The target is the DNA-binding protein HU-beta from Gammaproteobacteria: MNKAGLIDAAQQAAGLSKLQADDAVSAVFEQITNALARGESVQLLGFGSFHVKQRAARQGKNPQTGQAIHIPAKTHVTFKAGKKVRTLIEQ

The starting design is a 63-residue minibinder: SKETLKVLIAIAFMINQPILADAKKEFKEAEDLGDSEEMKKELKEEVEATESLLKKMSKVLNS

Here is the predicted structure of the unmutated complex.
Amino acid sequence: MNKAGLIDAAQQAAGLSKLQADDAVSAVFEQITNALARGESVQLLGFGSFHVKQRAARQGKNPQTGQAIHIPAKTHVTFKAGKKVRTLIEQ
Amino acid sequence: SKETLKVLIAIAFMINQPILADAKKEFKEAEDLGDSEEMKKELKEEVEATESLLKKMSKVLNS
Repeated sequence: MNKAGLIDAAQQAAGLSKLQADDAVSAVFEQITNALARGESVQLLGFGSFHVKQRAARQGKNPQTGQAIHIPAKTHVTFKAGKKVRTLIEQ
Repeated sequence: SKETLKVLIAIAFMINQPILADAKKEFKEAEDLGDSEEMKKELKEEVEATESLLKKMSKVLNS
């Protein structure tokens, strides 16, 4: 599914014009992605949550030479599906 | 309602696509940089979990 399909589904579900559905879908997407970009988790009660976590800096090793390699810290995001979503997508 | 939940699933699907891409990149970097076996396993499990989630979401969105 792409953005156009999502806008169509929102239009049908809420009885909106295409322009209103586009604005609403775009706003939800932008607010979620902006919060994640700020390092903020997003909780959508009854649906699931996006979690922002830090993965620590550590040492790796070149498999051919055995030399130590620095692996920098990175921020990553995960999604945890809530019960309603799990029920729907698993049967 | 099912239609409202389906819209939310579609938004989550779209946001999780770059999350999957980043997880795959991080796993490849872990391989290339000789990260520990424990970390490589954890990263691979994260990739597989995200792939499974997206596949299940896609099935609902296409039904």

The site on the target spans helices, with residues such as L6, F29, L88 and I89, and strands, with residues such as F47, F50, R55, K74 and F79. The binder consists of two helices joined by a short loop, and the model cannot initially place it on the target with confidence. All structures and outcomes here are computed predictions, and none has been measured in the laboratory.

Every substitution is made in the binder. Each design is built from, and compared with, the current lead, which at first is the starting design.

## Design 1: an acidic residue in each helix

What does E29A/E42D do, removing a charge from helix 1 and shortening an acidic side chain in helix 2?

Result: Predicted binding is essentially unchanged. The binder's placement remains uncertain, so no contact can be assigned to either position. The starting design stays the current lead.

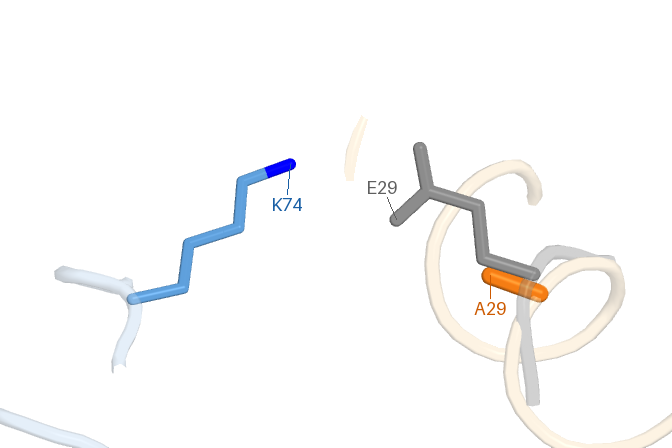
Binder substitution E29A near target K74, with the old side chain in gray, the new one in orange and target residues in blue. Here and below, any dashes link polar atoms that lie close in one sampled model; the discussion ignores those that don't recur across predictions.

## Design 2: a proline and a leucine

What follows from P18A/L33E, which replaces a proline within helix 1 and puts a charge at that helix's end?

Result: The pair is expected neither to help nor to hurt. Alanine generally suits a helix better than proline, but there is still no reliable binding arrangement. Neither substitution is kept.

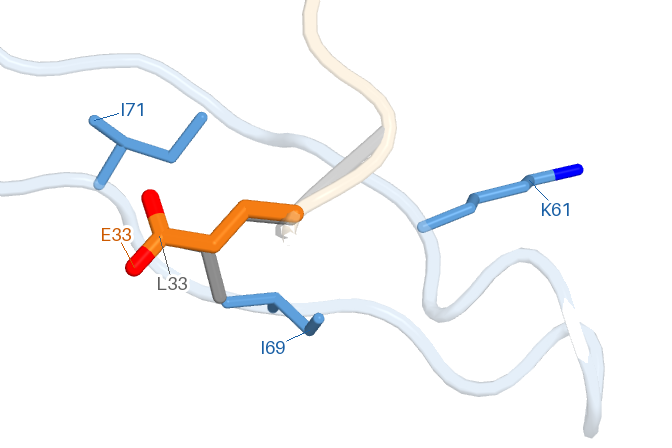
Binder substitution L33E with target K61, I69 and I71.

## Design 3: along helix 1

How does L8M/N16D fare, with a more flexible hydrophobic side chain and an acid in place of an amide?

Result: Predicted binding stays about the same, and the current lead stands. With the binder's position unresolved, this says little about what either site prefers.

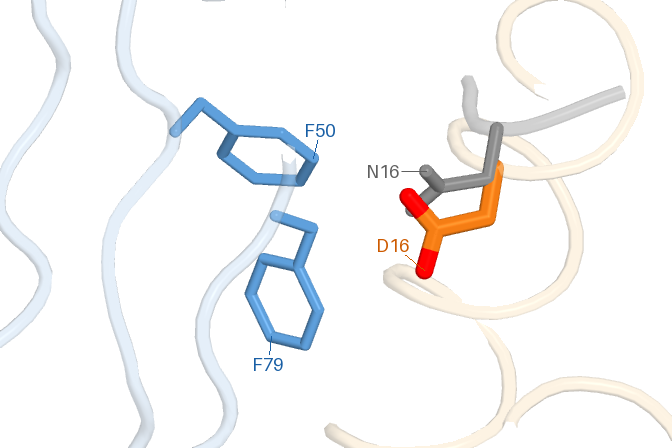
Binder substitution N16D with target F50 and F79.

## Design 4: exchanging like charges

What happens with K2R/E26D, which changes two side chains in helix 1 while preserving their charges?

Result: The pair is predicted to stabilize the complex, and it becomes the current lead. The binder now has a defined placement. Its D26 forms salt bridges with target R55 and K74 and rests against K74, while its R2 only grazes target L88. An acid suits that basic patch, so D26 is the more plausible contributor, although the substitutions are not tested separately.

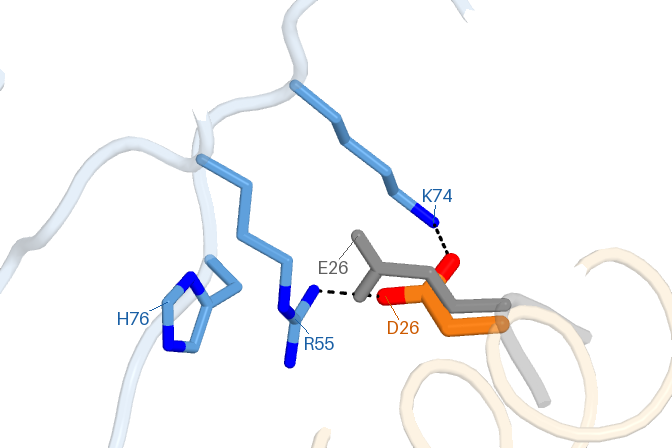
Binder substitution E26D with target R55, K74 and H76.

## Design 5: glycine and arginine

What is the effect of A10G/K59R, which removes a methyl group in helix 1 and introduces arginine late in helix 2?

Result: Predicted binding is improved, and both substitutions are carried forward. Binder A10 lay against target M1, whereas G10 only brushes M1 and L6. Binder K59 had no lasting partner, but R59 hydrogen-bonds to the backbone of target I89 and Q91. Binder L5 also gains contact with target F47, and binder I15 with target T33. Glycine may let the helix settle closer, or arginine may secure the binder's end; either could account for the gain.

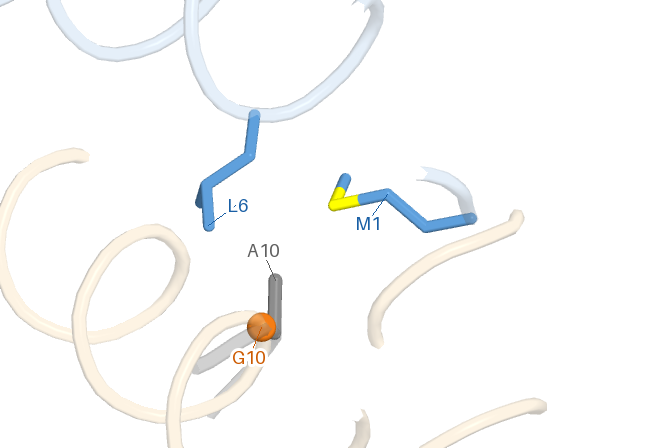
Binder substitution A10G with target M1 and L6.

## Design 6: position 3

What does reversing a charge near the start of helix 1 with E3K do?

Result: Predicted binding is about the same. Binder E3 makes glancing contact with target A13, and K3 lies more fully against it. Alanine offers no charged partner, which may explain the indifference. E3 stays.

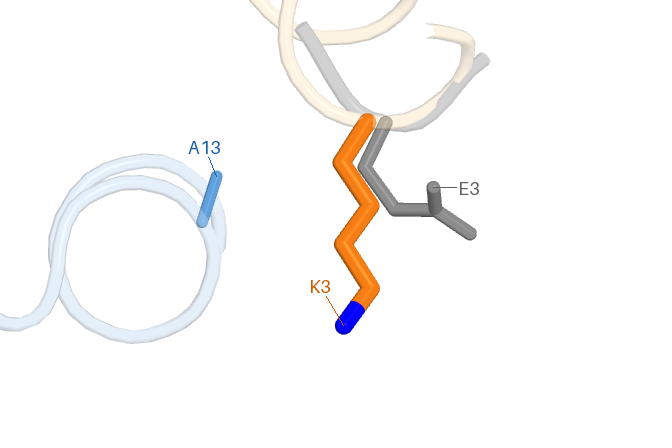
Binder substitution E3K with target A13.

## Design 7: within helix 2

How does K40I/T50V fare, making two positions in helix 2 hydrophobic?

Result: No real change in binding is predicted, and the pair is not adopted. Neither position engages the target consistently, before or after. Binder I11 picks up contact with target F29, with no evident benefit.

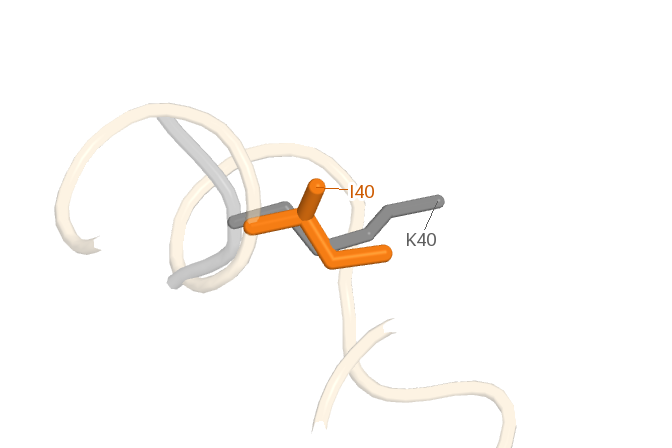
Binder substitution K40I, with no target residue close enough to be drawn.

## Design 8: tryptophan and leucine

What comes of I15W/R59L, which enlarges a side chain in helix 1 and removes a charge from helix 2?

Result: The pair is predicted to destabilize the complex severely and is discarded. Binder I15 nestles among target F29, I32, T33 and F50; W15 keeps these neighbors and also reaches L36. L59 cannot supply arginine's hydrogen bonds to the target backbone. Binder L5, I11 and K56 also lose contact with target F47, V28 and E90, respectively. The large ring may lever the binder out of position, but its effect cannot be separated from the loss of R59.

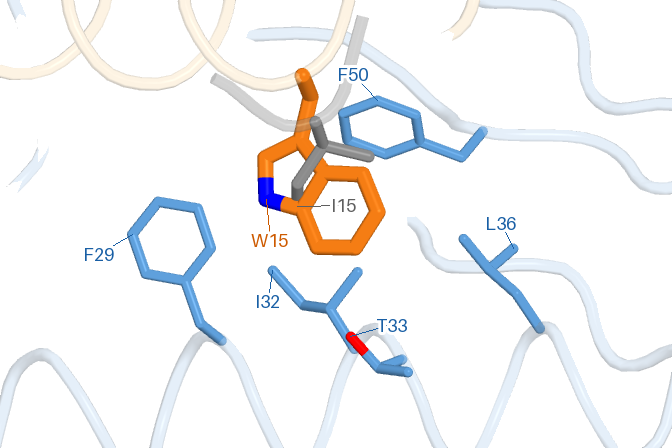
Binder substitution I15W with target F29, I32, T33, L36 and F50.

## Design 9: two acids replaced

What happens when E3V/D26Q removes two negative charges from helix 1?

Result: Predicted binding is essentially unchanged, so the current lead remains. Binder V3 sits more closely against target A13 than E3 does. Q26 still touches target K74, but exchanges the salt bridges for hydrogen bonds to target R55 and the T75 backbone. Binder D22 loses its salt bridge to K74, while binder E29 and E42 pair with target K74 and R55, respectively. Neighboring acids appear able to cover for one another here.

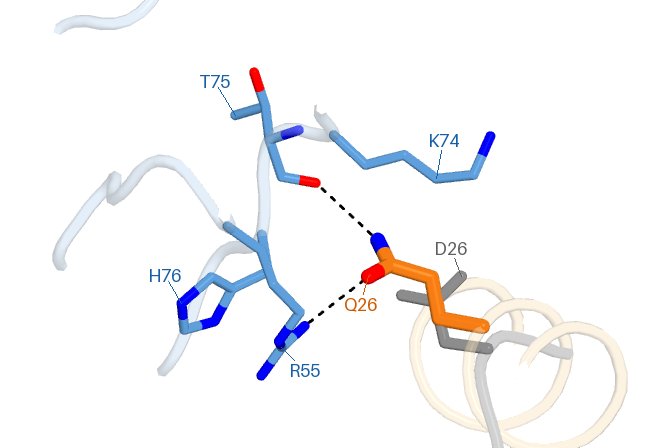
Binder substitution D26Q with target R55, K74, T75 and H76.

## Design 10: two valines

How does the complex respond to V7Y/V60M, which enlarges one valine in each helix?

Result: Predicted binding is sharply reduced, and both valines stay. Binder V7 fits against target L6, A9 and A10, but Y7 retains only L6. Binder V60 meets target L88 and I89, but M60 retains only L88. The contact of binder I15 with target T33 disappears, as does the hydrogen bond from binder R59 to target I89. Compact side chains seem to fit better, though either substitution could dominate.

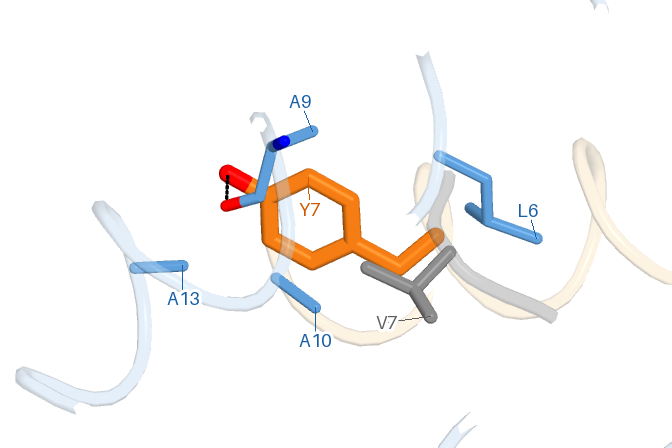
Binder substitution V7Y with target L6, A9, A10 and A13.

## Design 11: position 11

What does I11L do, moving the branch point of a side chain in helix 1?

Result: This substitution is expected to hurt and is not kept. Binder I11 lies against target L6 and V28, whereas L11 meets L6 and F29. The two residues match in size and are both hydrophobic, so shape probably matters, with isoleucine better suited to the surface around V28.

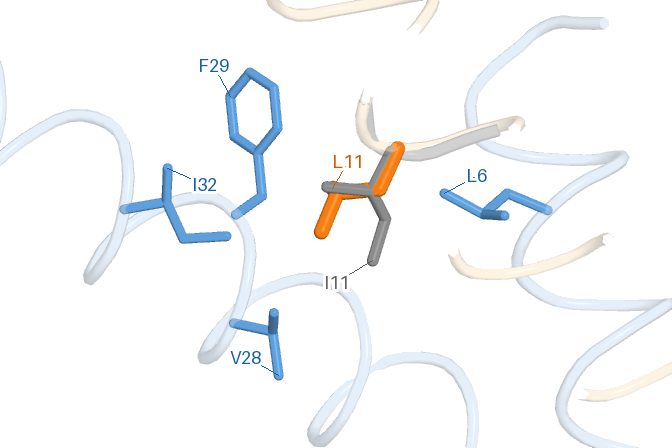
Binder substitution I11L with target L6, V28, F29 and I32.

## Design 12: an acid and a ring

What is the outcome of L43E/M57F, both in helix 2?

Result: The pair is predicted to destabilize the complex. Binder E43 preserves leucine's contact with target R55 and adds a salt bridge to it. F57 preserves methionine's contact with target F79 and extends to V85 and I89. Binder E29 also pairs with target K74.

However, binder A12 loses target F79, and the salt bridges from binder D22 to target K74 and from binder D26 to target R55 vanish. The new interactions may simply displace better ones. The current lead is retained.

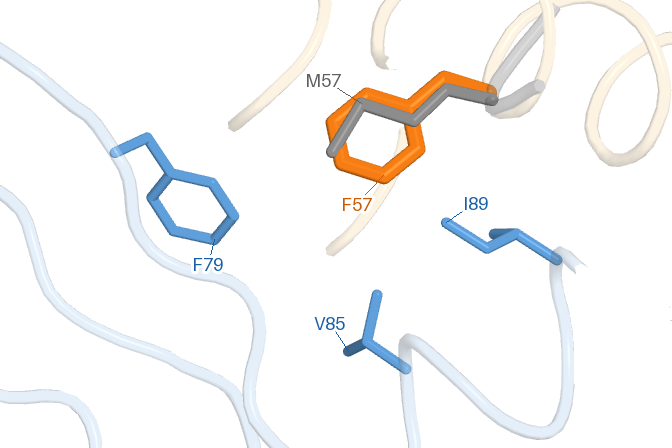
Binder substitution M57F with target F79, V85 and I89.

## Design 13: the helix ends

What does L33H/N62I change, at the far end of each helix?

Result: Predicted binding holds about level, and neither substitution is adopted. Like leucine, binder H33 leans on target I69 and I71 and makes a backbone hydrogen bond with target K61, a bond that needs no particular side chain. Binder I62 gives up only the faint contact that N62 has with target M1.

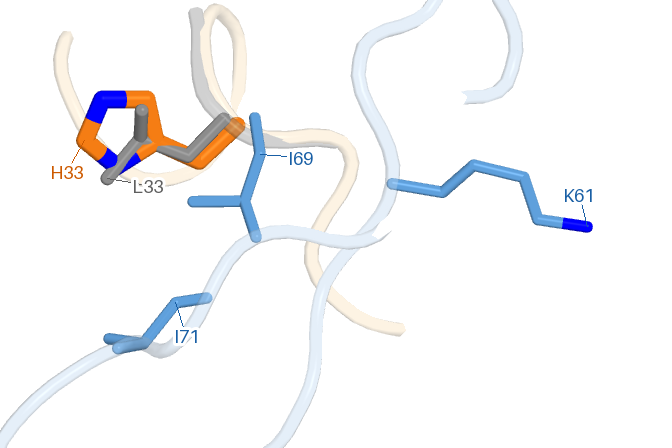
Binder substitution L33H with target K61, I69 and I71.

## Design 14: the loop and helix 2

How does G34R/E46D fare, replacing the loop glycine and shortening an acid in helix 2?

Result: Predicted binding is reduced, so the pair is dropped. The backbone hydrogen bond between binder G34 and target K61 is absent with R34, perhaps because glycine permits a turn that arginine resists. Binder E46 forms a salt bridge with target R55, while D46 only skims target R55 and H76, apparently lacking the reach. Either loss could contribute.

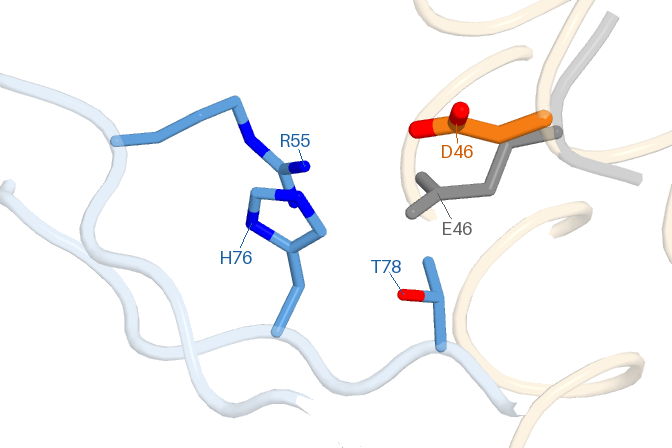
Binder substitution E46D with target R55, H76 and T78.

## Design 15: position 60

What happens when V60Q places a polar side chain near the end of helix 2?

Result: This is expected to hurt greatly, and V60 stays. Binder Q60 still touches target L88 and I89 and adds a hydrogen bond to the L88 backbone, but binder R59 loses its bond to target I89. That bond is also lost in the design containing M60, suggesting that longer side chains disturb this region. An amide is also a poor match for hydrophobic neighbors.

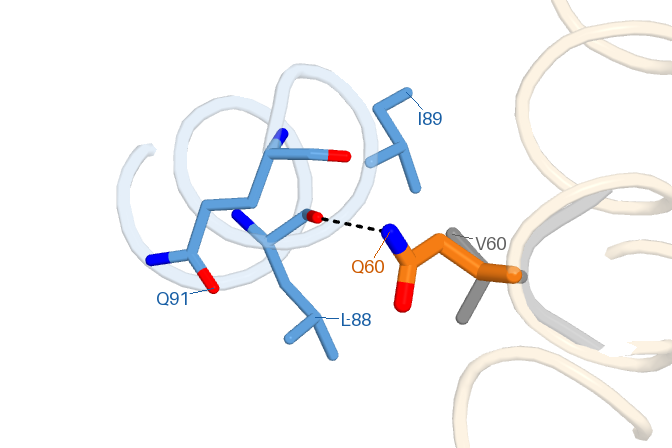
Binder substitution V60Q with target L88, I89 and Q91.

## Design 16: position 9

What is the effect of introducing an aromatic ring into helix 1 with I9Y?

Result: The substitution is predicted to destabilize the complex strongly and is rejected. Binder I9 rests on target V85, but with Y9 the model can no longer place the binder reliably. A likely explanation is that tyrosine is too bulky for this space.

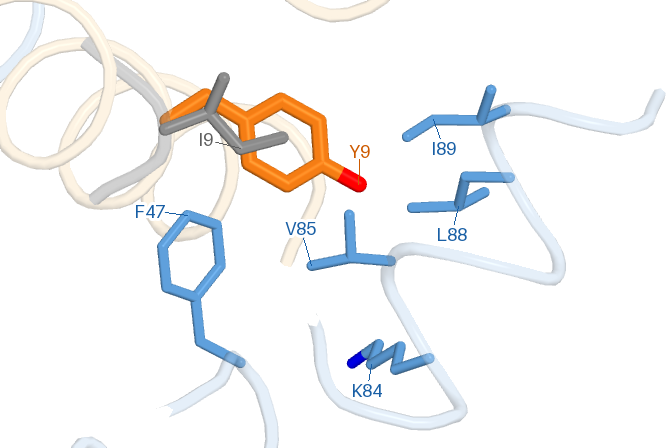
Binder substitution I9Y with target F47, K84, V85, L88 and I89.

## Design 17: position 4

What does T4I do, exchanging a polar side chain for a hydrophobic one early in helix 1?

Result: Predicted binding is improved, giving a new current lead. Binder T4 has no persistent target contact, while I4 lightly touches target A13. Binder I11 also gains target F29, but it does so in design 7 without benefit. These contacts do not fully explain the improvement.

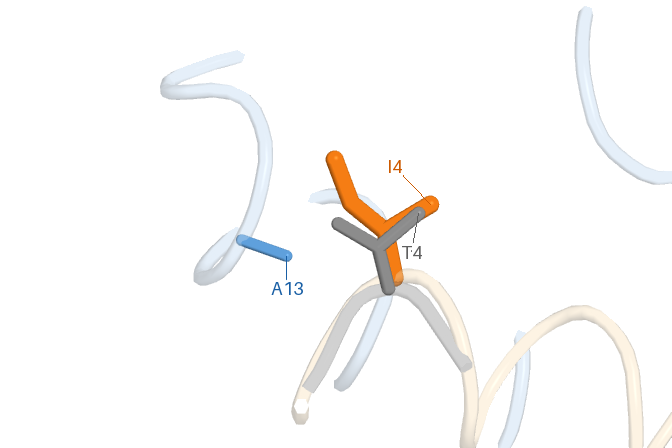
Binder substitution T4I with target A13.

## Design 18: neighbors in helix 1

How does Q17E/P18M fare, adding an acid and replacing the adjacent proline?

Result: The pair is expected to help and is carried forward. Binder position 17 stays clear of the target either way. P18 makes no stable contact, whereas M18 lies against target F29. Methionine suits an aromatic surface and may extend the hydrophobic interface, though E17 could also contribute. Design 2 shows no gain with alanine here, but its placement is too uncertain for a clean comparison.

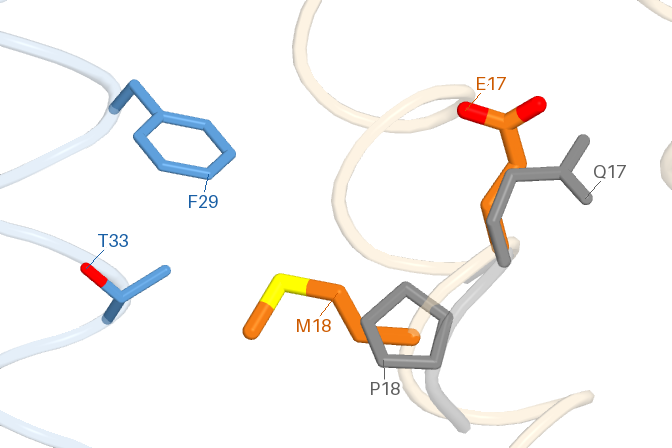
Binder substitutions Q17E/P18M with target F29 and T33.

## The best design

Design 18 is the best overall, carrying K2R/T4I/A10G/Q17E/P18M/E26D/K59R. Its interface is modelled with confidence, and its predicted binding is far better than that of the starting design.

Its sequence is: SREILKVLIGIAFMINEMILADAKKDFKEAEDLGDSEEMKKELKEEVEATESLLKKMSRVLNS

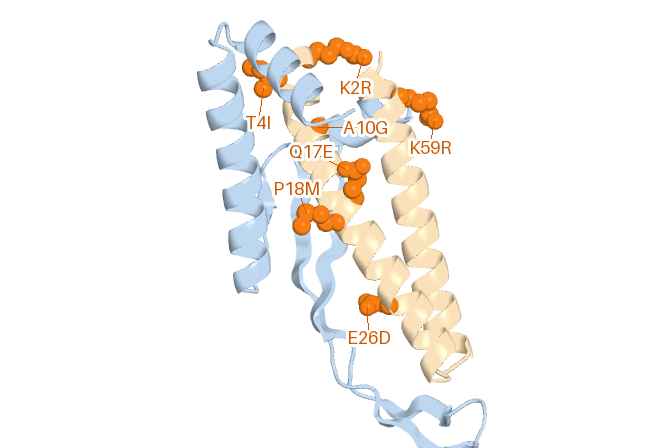
The whole final complex, with the target in pale blue, the binder in pale orange and the side chains that differ from the start as orange spheres.

## What the target wants

The predictions favor a closely fitted hydrophobic face on helix 1. Binder V7, I11, M14, I15 and M18 cover the target surface around L6, V28, F29 and I32. Binder L5, L8, I9 and A12 gather around target F47, while I19 meets target F50 and V77. From helix 2, binder L53 and M57 cover target F79, and a compact V60 fits against target L88 and I89.

Around the target's basic residues, the predictions favor acids with suitable reach. Binder D22, D26 and E46 serve target K74 and R55, and binder D35 pairs with target R58. Conversely, binder K56 pairs with target E90. The backbone at binder L33 and G34 hydrogen-bonds to target K61, which argues for keeping the glycine. Binder R59 enters with an improvement, although its hydrogen bonds are not evident in the final model.

The clearest things to avoid, each predicted to hurt on its own, are tyrosine at binder position 9, leucine at 11 and glutamine at 60. Larger residues at 7, 15, 57 and 60, leucine at 59, arginine at 34, glutamate at 43 and aspartate at 46 are also suspect, though each is seen only in a pair. Across this site, the predictions favor side chains that fit the available space and preserve their neighbors' interactions.